# A minibinder against a DUF6705 protein from Flavobacterium litorale

The target was a DUF6705 family protein from Flavobacterium litorale. Its binding site spanned several strands and neighbouring loops, mixing aromatic and aliphatic side chains with charged ones, mostly aspartates.

Target sequence: MKNIYKIYLIITFLLCNSNVVMAQFVPINPSTPSSPYEGTWHYQDGNELFIVSLWKEDSGDFRGHYKKVEYNNGTIGATILNSRKVYNDGFVFPPVIYGDFNSATGVSGVICDNTLDNNLYDCKDGRLQIQINSNCTNCPVTAIWKIEEVPGLRIEGFISGFSIPTDVVLTKVSDEIDLD

Starting binder, 94 residues: METVDLDLLLARPGNDPTDIRRVRVRLAVPSPDSTILELQMMLNKYERVAFLLERAEAALTDPDERAEVAGQLEQIRALYDRAEAELERARAAA

In silico complex, binder last:
């Protein structure tokens, strides 16, 4: 009796996991990086710091969030933009980066710009590429960060551009993820 | 590109979890002709919509509305599964 129940649970779990949205809604924070792409990345633009947190899930998918903060004399200040929105009921906006690793192109996929000035139901989607520049043994690890407009219908009044940098070089500052 | 229009009960992503609206959403639907980029966009979008529906389900107390949201979640998860399967096939063919 109990063994039959355990067998049914295993079969149900395997069937659910073969095509599973649920795997995308479960753990995000790996304890040890399994890729040179995982970690915290920075781009400084004057007195602003753009921060990208990137991690790999058990599925192999890369996920991530971004934020932009005030940055004066090496001190992080107020948050200007944060894709990881946390609400009073404990819900957290899902990761806005979805990407796959390919050895030729790095991590490529899509990004949801949810920090544009207009609403929460309409992410502006962009094509994202993050590719490590493996140029120097004793240099900081750097990567290209490129977001392109997605092909499709452009409606009159469409706001062009993104709220975040679209063609910069990120510097890796930690293998650890710090979402706050 | 093939699309579907759905009327969904979505929680606004603000600090009031009871701020739930009926929103008409146009969603791309996966097909054998979908590109890898299109499928990635679909997956990311479906996850966002599922998040808003899950938040609405947690906040709603009316049993008819809760049942409606549960059905909407089932629709979105089915679209996600189709898009994921199609992406896997597209990657294998690349």
């Amino acid at each position: 009796m109990k063994n039959i129940y355990k067998i049914y649970l295993i079969i149900t779990f395997l069937l659910c996991n073969s095509n599973v949205v649920m795997a995308q809604f479960v753990p995000i924070n790996p304890s040890t990086p399994s890729s040179p792409y995982e970690g915290t990345w920075h781009y400084q633009d004057g007195n602003e710091l753009f921060i990208v947190s990137l991690w790999k899930e058990d599925s192999g998918d890369f996920r991530g969030h971004y934020k932009k903060v005030e940055y004066n004399n090496g001190t992080i200040g107020a948050t200007i933009l944060n894709s990881r929105k946390v609400y009073n009921d404990g819900f957290v906006f899902p990761p806005v980066i979805y990407g796959d690793f390919n050895s030729a192109t790095g991590v490529s996929g899509v990004i949801c710009d949810n920090t544009l000035d207009n609403n929460l139901y309409d992410c502006k989607d962009g094509r994202l590429q993050i590719q490590i520049n493996s140029n120097c043994t004793n240099c900081p690890v750097t990567a290209i960060w490129k977001i392109e407009e997605v092909p499709g219908l452009r409606i009159e009044g469409f706001i062009s551009g993104f709220s975040i940098p679209t063609d910069v070089v990120l510097t890796k500052v930690s293998d650890e993820i710090d979402l706050d | 590109m093939e699309t579907v229009d759905l009327d969904l009960l979505l929680a606004r992503p603000g600090n009031d979890p009871t701020d739930i609206r009926r929103v008409r959403v146009r969603l791309a639907v996966p097909s054998p002709d979908s590109t890898i980029l299109e499928l990635q966009m679909m997956l990311n979008k479906y996850e966002r919509v599922a998040f808003l529906l899950e938040r609405a389900e947690a906040a709603l107390t009316d049993p008819d509305e809760r049942a409606e949201v549960a059905g909407q979640l089932e629709q979105i998860r089915a679209l996600y599964d189709r898009a994921e399967a199609e992406l896997e096939r597209a990657r294998a063919a690349a």

All structures and binding effects described here were computed, not measured. Each step mutated the running best, initially the starting binder, and was compared with it. Mutations always refer to the binder.

## The two helices and the loop beside them

Step 1 was L43E, in the binder's first helix, where the leucine had rested against target Y98. What this mutation did to predicted binding was probably to reduce it, and it was dropped. The glutamate only grazed target R63, and the binder shifted. Binder Q40 left target Y98, binder E47 traded its salt bridge with target R63 for a hydrogen bond to Y98, and binder E84 came close to the similarly charged target D61. A carboxylate was presumably a poor substitute for a hydrophobic side chain against the tyrosine ring.

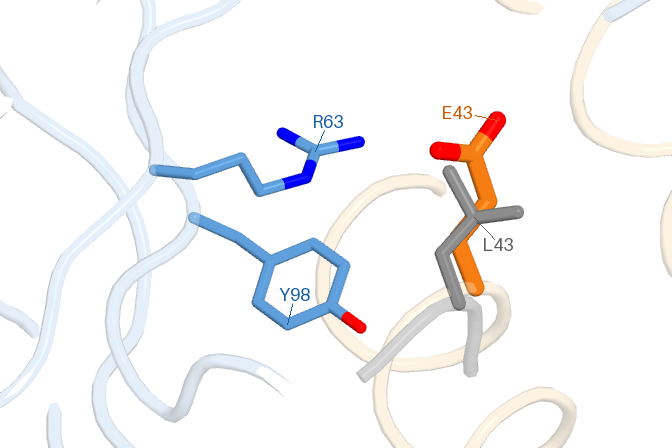
L43E beside target R63 and Y98, with the old side chain gray, the new one orange and target residues blue. Here and below, any dashes link polar atoms that lie close in one sampled model; some don't hold up in repeat predictions, and the text doesn't count them.

Step 2 was N15A+R91Q. Binder N15, in a loop, had lain against target N88 with a backbone hydrogen bond, while binder R91, in the second helix, had formed a salt bridge with target D100. The variant's modelled grip was far looser than before. The alanine made no lasting contact, and the glutamine held D100 by a hydrogen bond alone. Either loss could have been responsible.

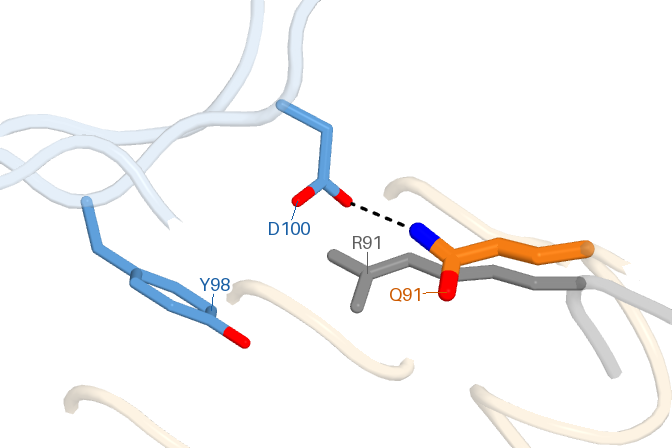
R91Q with target Y98 and D100.

Step 3, E84N, changed a second-helix glutamate that had no regular partner on the target. The sequence containing it was predicted to bind about as tightly, so the glutamate stayed. The asparagine found no partner either, suggesting that removing this charge mattered little.

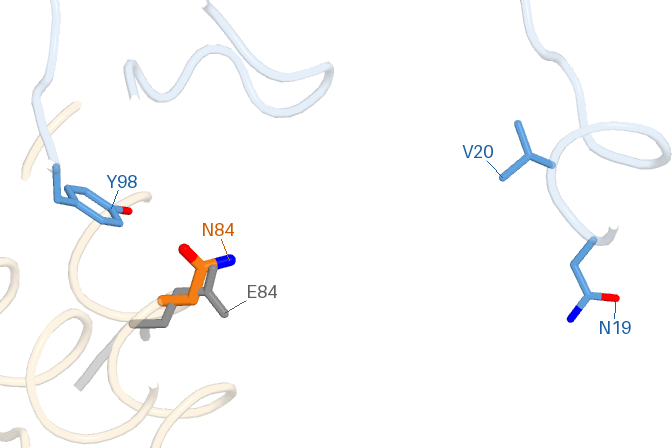
E84N with target N19, V20 and Y98.

Step 4 was R55Q. This first-helix arginine had lain against target Y87 and F91 and formed a salt bridge with target D89. In the model, the variant seemed to bind far less strongly than the running best. Glutamine still touched F91 and hydrogen-bonded to D89, but lost the charge pairing and Y87. Binder N15, P17 and A58 also lost their packing on that target loop, although binder K45 reached target D122. Arginine likely suited the spot by offering both a long stem for the rings and a positive tip for the aspartate.

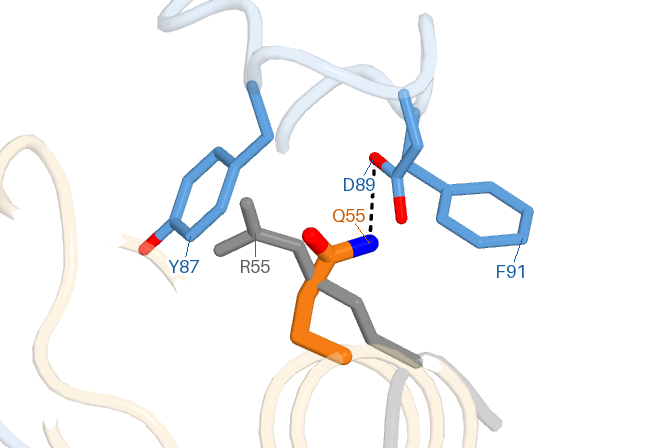
R55Q with target Y87, D89 and F91.

Step 5, P13S, replaced a loop proline that had brushed target Y87 and Y121. The predicted outcome against the running best was a wash, and proline stayed. Serine hydrogen-bonded to Y87, and its backbone bonded to that of target L120. Those bonds may only have repaid the cost of displacing water and ordering a more flexible loop.

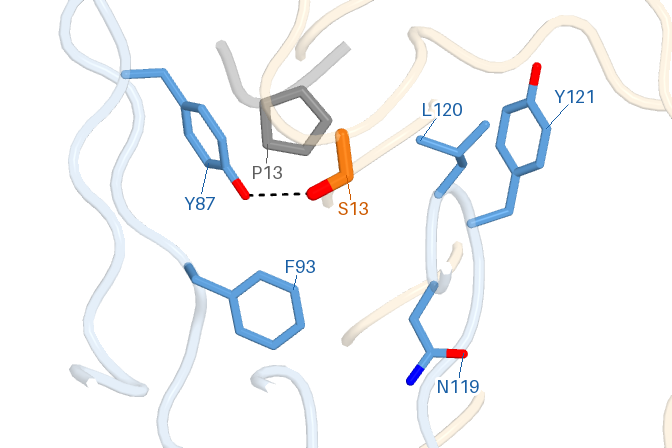
P13S with target Y87, L120 and Y121 among its neighbours.

Step 6 was E47D+R55A, both in the first helix. Binder E47 had paired with target R63 and touched target P94, while binder R55 had engaged target Y87, D89 and F91. The prediction was a far looser binder than the running best. No reliable binding geometry emerged, so new contacts could not be read. Losing the arginine might have sufficed, leaving the effect of the shorter acid unknown.

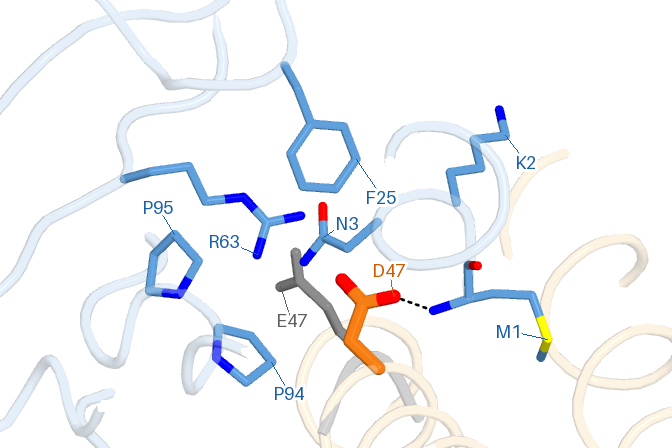
E47D with nearby target residues including R63, P94 and P95.

## Around the target's aromatic loop

Step 7, P13A+R55S, changed the proline lying lightly against target Y87 and Y121, along with the arginine paired with target D89. Its computed effect was to reduce binding greatly. Again the binder could not be placed with confidence. Serine has neither arginine's reach nor its charge, which made R55S the likelier cause, though P13A was not tested alone.

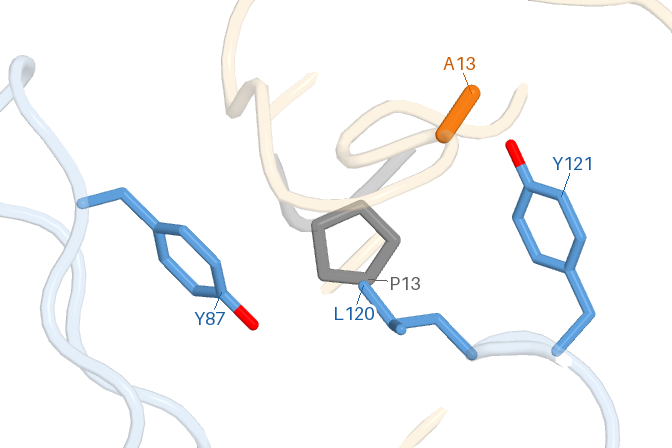
P13A, with the variant laid onto the earlier design's pose, near target Y87, L120 and Y121.

Step 8 was A11W, in the binder's first strand, where alanine had just reached target Y121. The variant's predicted grip was much looser than before. Tryptophan settled against target Y87 and the binder moved, bringing its V25 onto target I155 and taking its P17 off target D89. The bulky ring probably won its contact at the expense of the original seating.

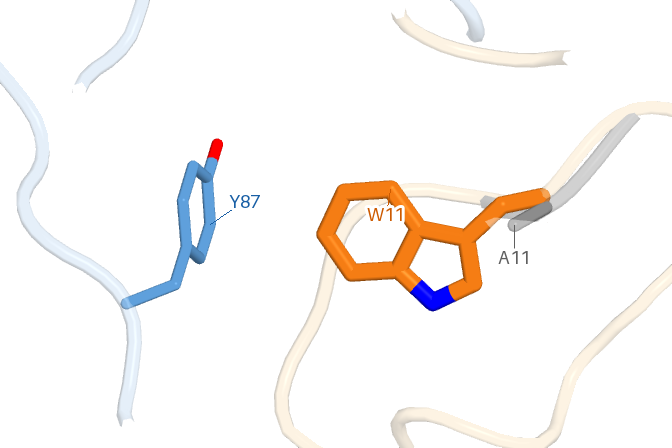
A11W beside target Y87, with the old binder laid onto the new pose.

Step 9, G14K, replaced a loop glycine that had skimmed target Y87. The resulting sequence was expected to bind with essentially unchanged tightness and was not kept. Lysine likewise only skimmed Y87, while binder E54 picked up target Y5. The position apparently had room for a side chain but little use for this one.

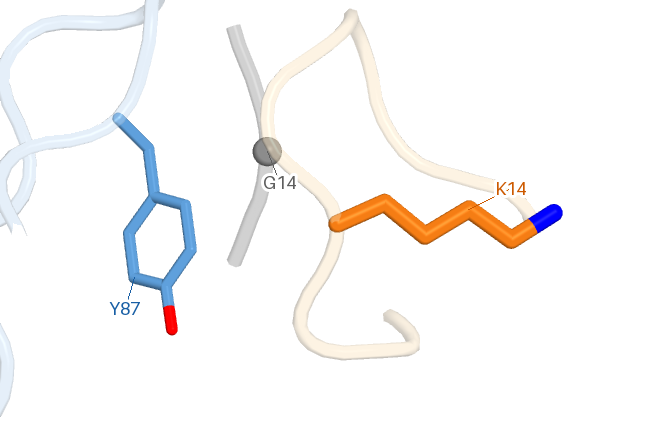
G14K beside target Y87.

Step 10 was R48Y+R55M. Binder R48, in the first helix, had sat against target F93, C112 and C123 and formed a salt bridge with target D125; binder R55 had held target Y87, D89 and F91. The modelled variant appeared to bind less strongly than the running best. In a shifted pose, tyrosine kept F93 and C123, added target Y121 and D122, and hydrogen-bonded to the latter's backbone. Methionine kept Y87 and F91. Both arginine salt bridges were gone, although binder K45 took over D125. Packing seemingly could not replace charge pairing, but the two mutations' effects could not be separated.

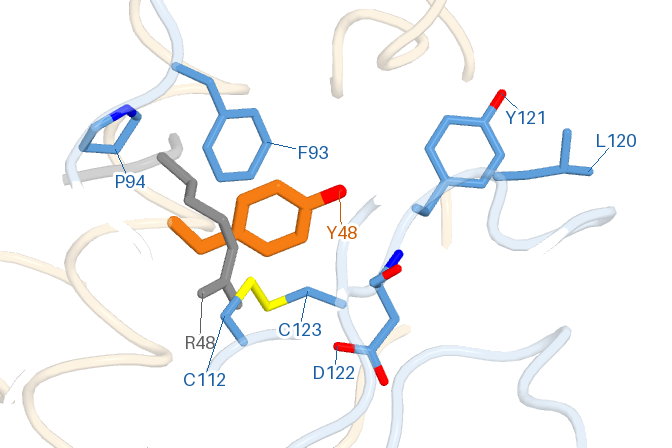
R48Y with target residues including F93, C112, Y121, D122 and C123.

Step 11, E47W, replaced the glutamate that had met target R63 and P94. Compared with the running best, the computed result was a draw, so the starting binder still stood. Tryptophan lay against target R63, P94 and P95, and binder N44 gained a hydrogen bond to R63. These contacts plausibly made up for the lost salt bridge.

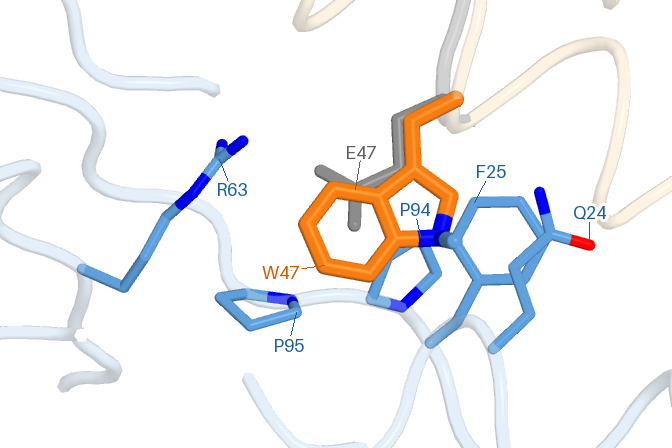
E47W with target residues including R63, P94 and P95.

## The loop before the first helix, and the target's strands

Step 12 was D33E, at a loop aspartate with no persistent target contact. The prediction was a tighter binder, and this variant became the running best. The glutamate made no persistent contact either, so the contacts did not explain the gain.

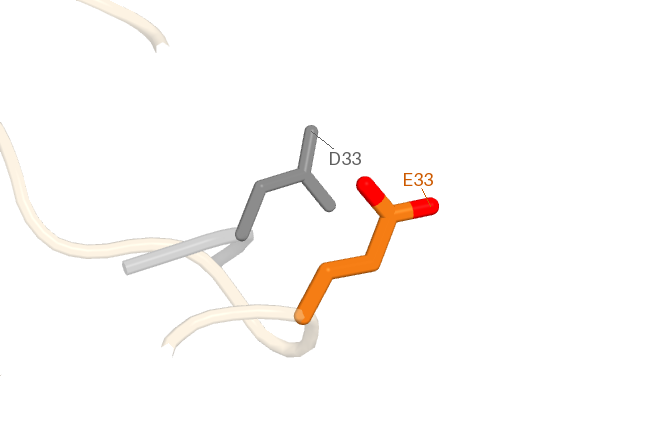
D33E, with no target residue close enough to be drawn.

Step 13 added N44H+R55Q to the D33E design. Binder N44, in the first helix, had touched target V110, and binder R55 still held target Y87, D89 and F91. What the pair did to predicted binding was to cut it sharply, and it was discarded. There was no trustworthy pose to inspect. R55Q alone had already been very costly in the starting binder, so little could be inferred about histidine.

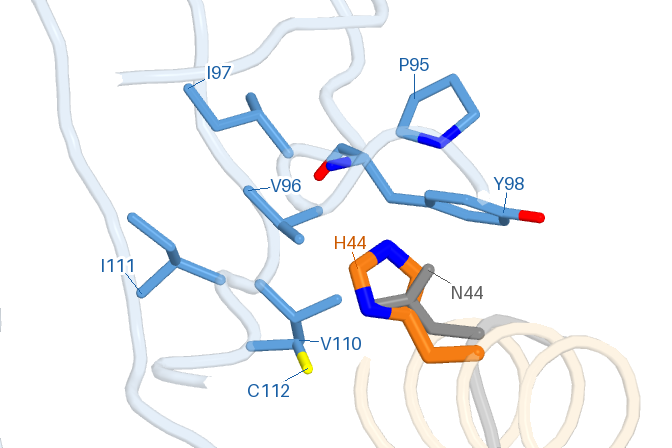
N44H with target residues including V96, Y98 and V110.

Step 14 was L43I+E84Y. Binder L43 had rested on target Y98, while binder E84 had lacked a stable partner. The modelled grip was tighter than before, and both mutations joined D33E in the running best. Isoleucine kept the Y98 contact, tyrosine lay against target D61 and hydrogen-bonded to it, and binder R91 gained a hydrogen bond to Y98. A long, neutral hydrogen-bond donor plausibly suited D61 better than another acid, but neither mutation was isolated, so the credit belonged to the pair.

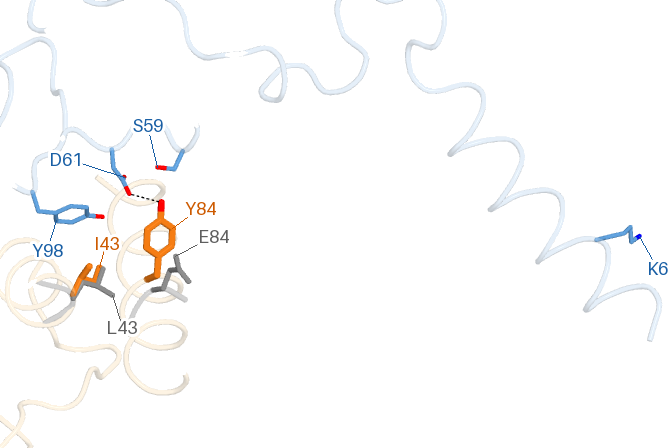
L43I+E84Y with target K6, S59, D61 and Y98.

Step 15 was Q40H. This first-helix glutamine had touched target Y98 and V110 and hydrogen-bonded to target D100 and the backbone of target S108. The sequence containing Q40H was predicted to bind about as tightly as the running best, and glutamine stayed. Histidine kept Y98, V110 and the D100 bond and added packing on target G99, D100 and G109. The S108 bond disappeared, as did the bond from binder R91 to Y98, so gains and losses may have cancelled.

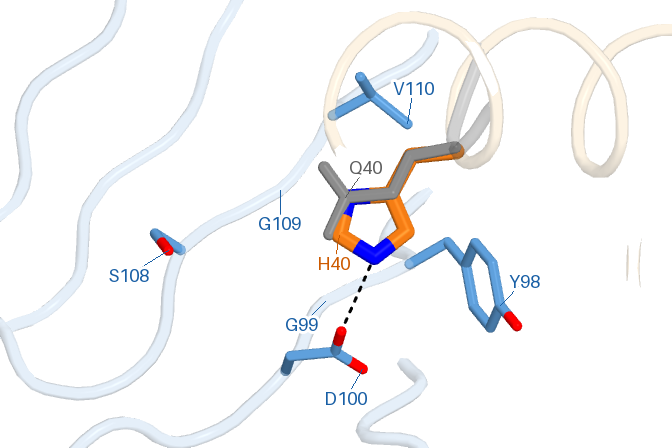
Q40H with target Y98, G99, D100, S108, G109 and V110.

Step 16, N44Q, lengthened an asparagine that had touched target V110 and hydrogen-bonded to the backbone of target V96. The variant seemed, by prediction, to bind about as strongly as the running best and was not adopted. Glutamine kept those contacts and added target Y98 and a bond to the backbone of target P95. However, the binder shifted, and its E47 lost target P94, its R48 lost target C112, and its R91 lost the bond to Y98. The extra length apparently just redistributed contacts.

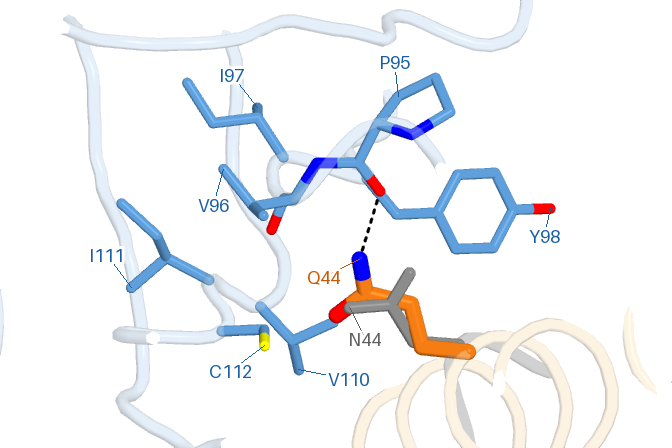
N44Q with target residues including P95, V96, Y98 and V110.

## The interface as a whole

The overall best design carried D33E+L43I+E84Y and was predicted to bind far better than the starting binder.

Its sequence: METVDLDLLLARPGNDPTDIRRVRVRLAVPSPESTILELQMMINKYERVAFLLERAEAALTDPDERAEVAGQLEQIRALYDRAYAELERARAAA

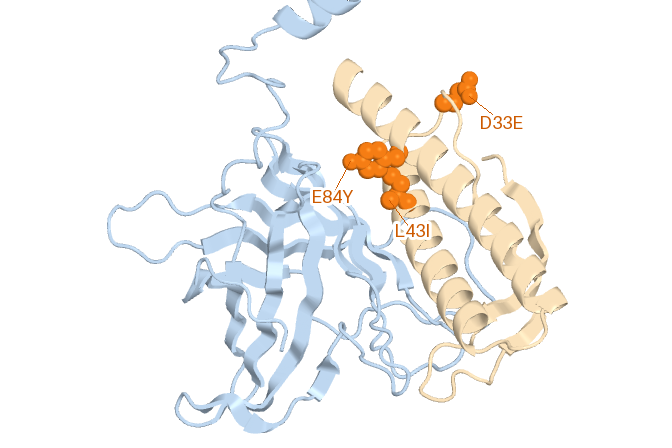
The whole final complex, with the target pale blue, the binder pale orange and side chains that differ from the start as orange spheres.

The predictions favored a binder whose first helix carried most of the interface. Binder F51, never mutated, supplied an aromatic ring among target Y87, F91, V92, F93 and P94. The clearest preference was for arginine at binder position 55, combining packing with a salt bridge to target D89; every variant lacking it fared worse. Binder R48 played a similar part at target D125, although it was never changed alone.

Over the target's strands, the models favored a hydrophobic side chain at binder position 43 against target Y98, and hydrogen-bonding ones at binder positions 40 and 44. On the second helix, Y84 met target D61, L87 covered target Y98, and R91 paired with target D61 and D100. Binder position 47 accepted glutamate or tryptophan, and glutamate was preferred over aspartate at 33 for no visible reason.

The predictions argued against tryptophan at binder position 11, against giving up binder N15 and R91 together, and probably against an acid at 43. Extra contacts alone were a poor guide, since no variant reported to shift the binder's pose improved its predicted binding.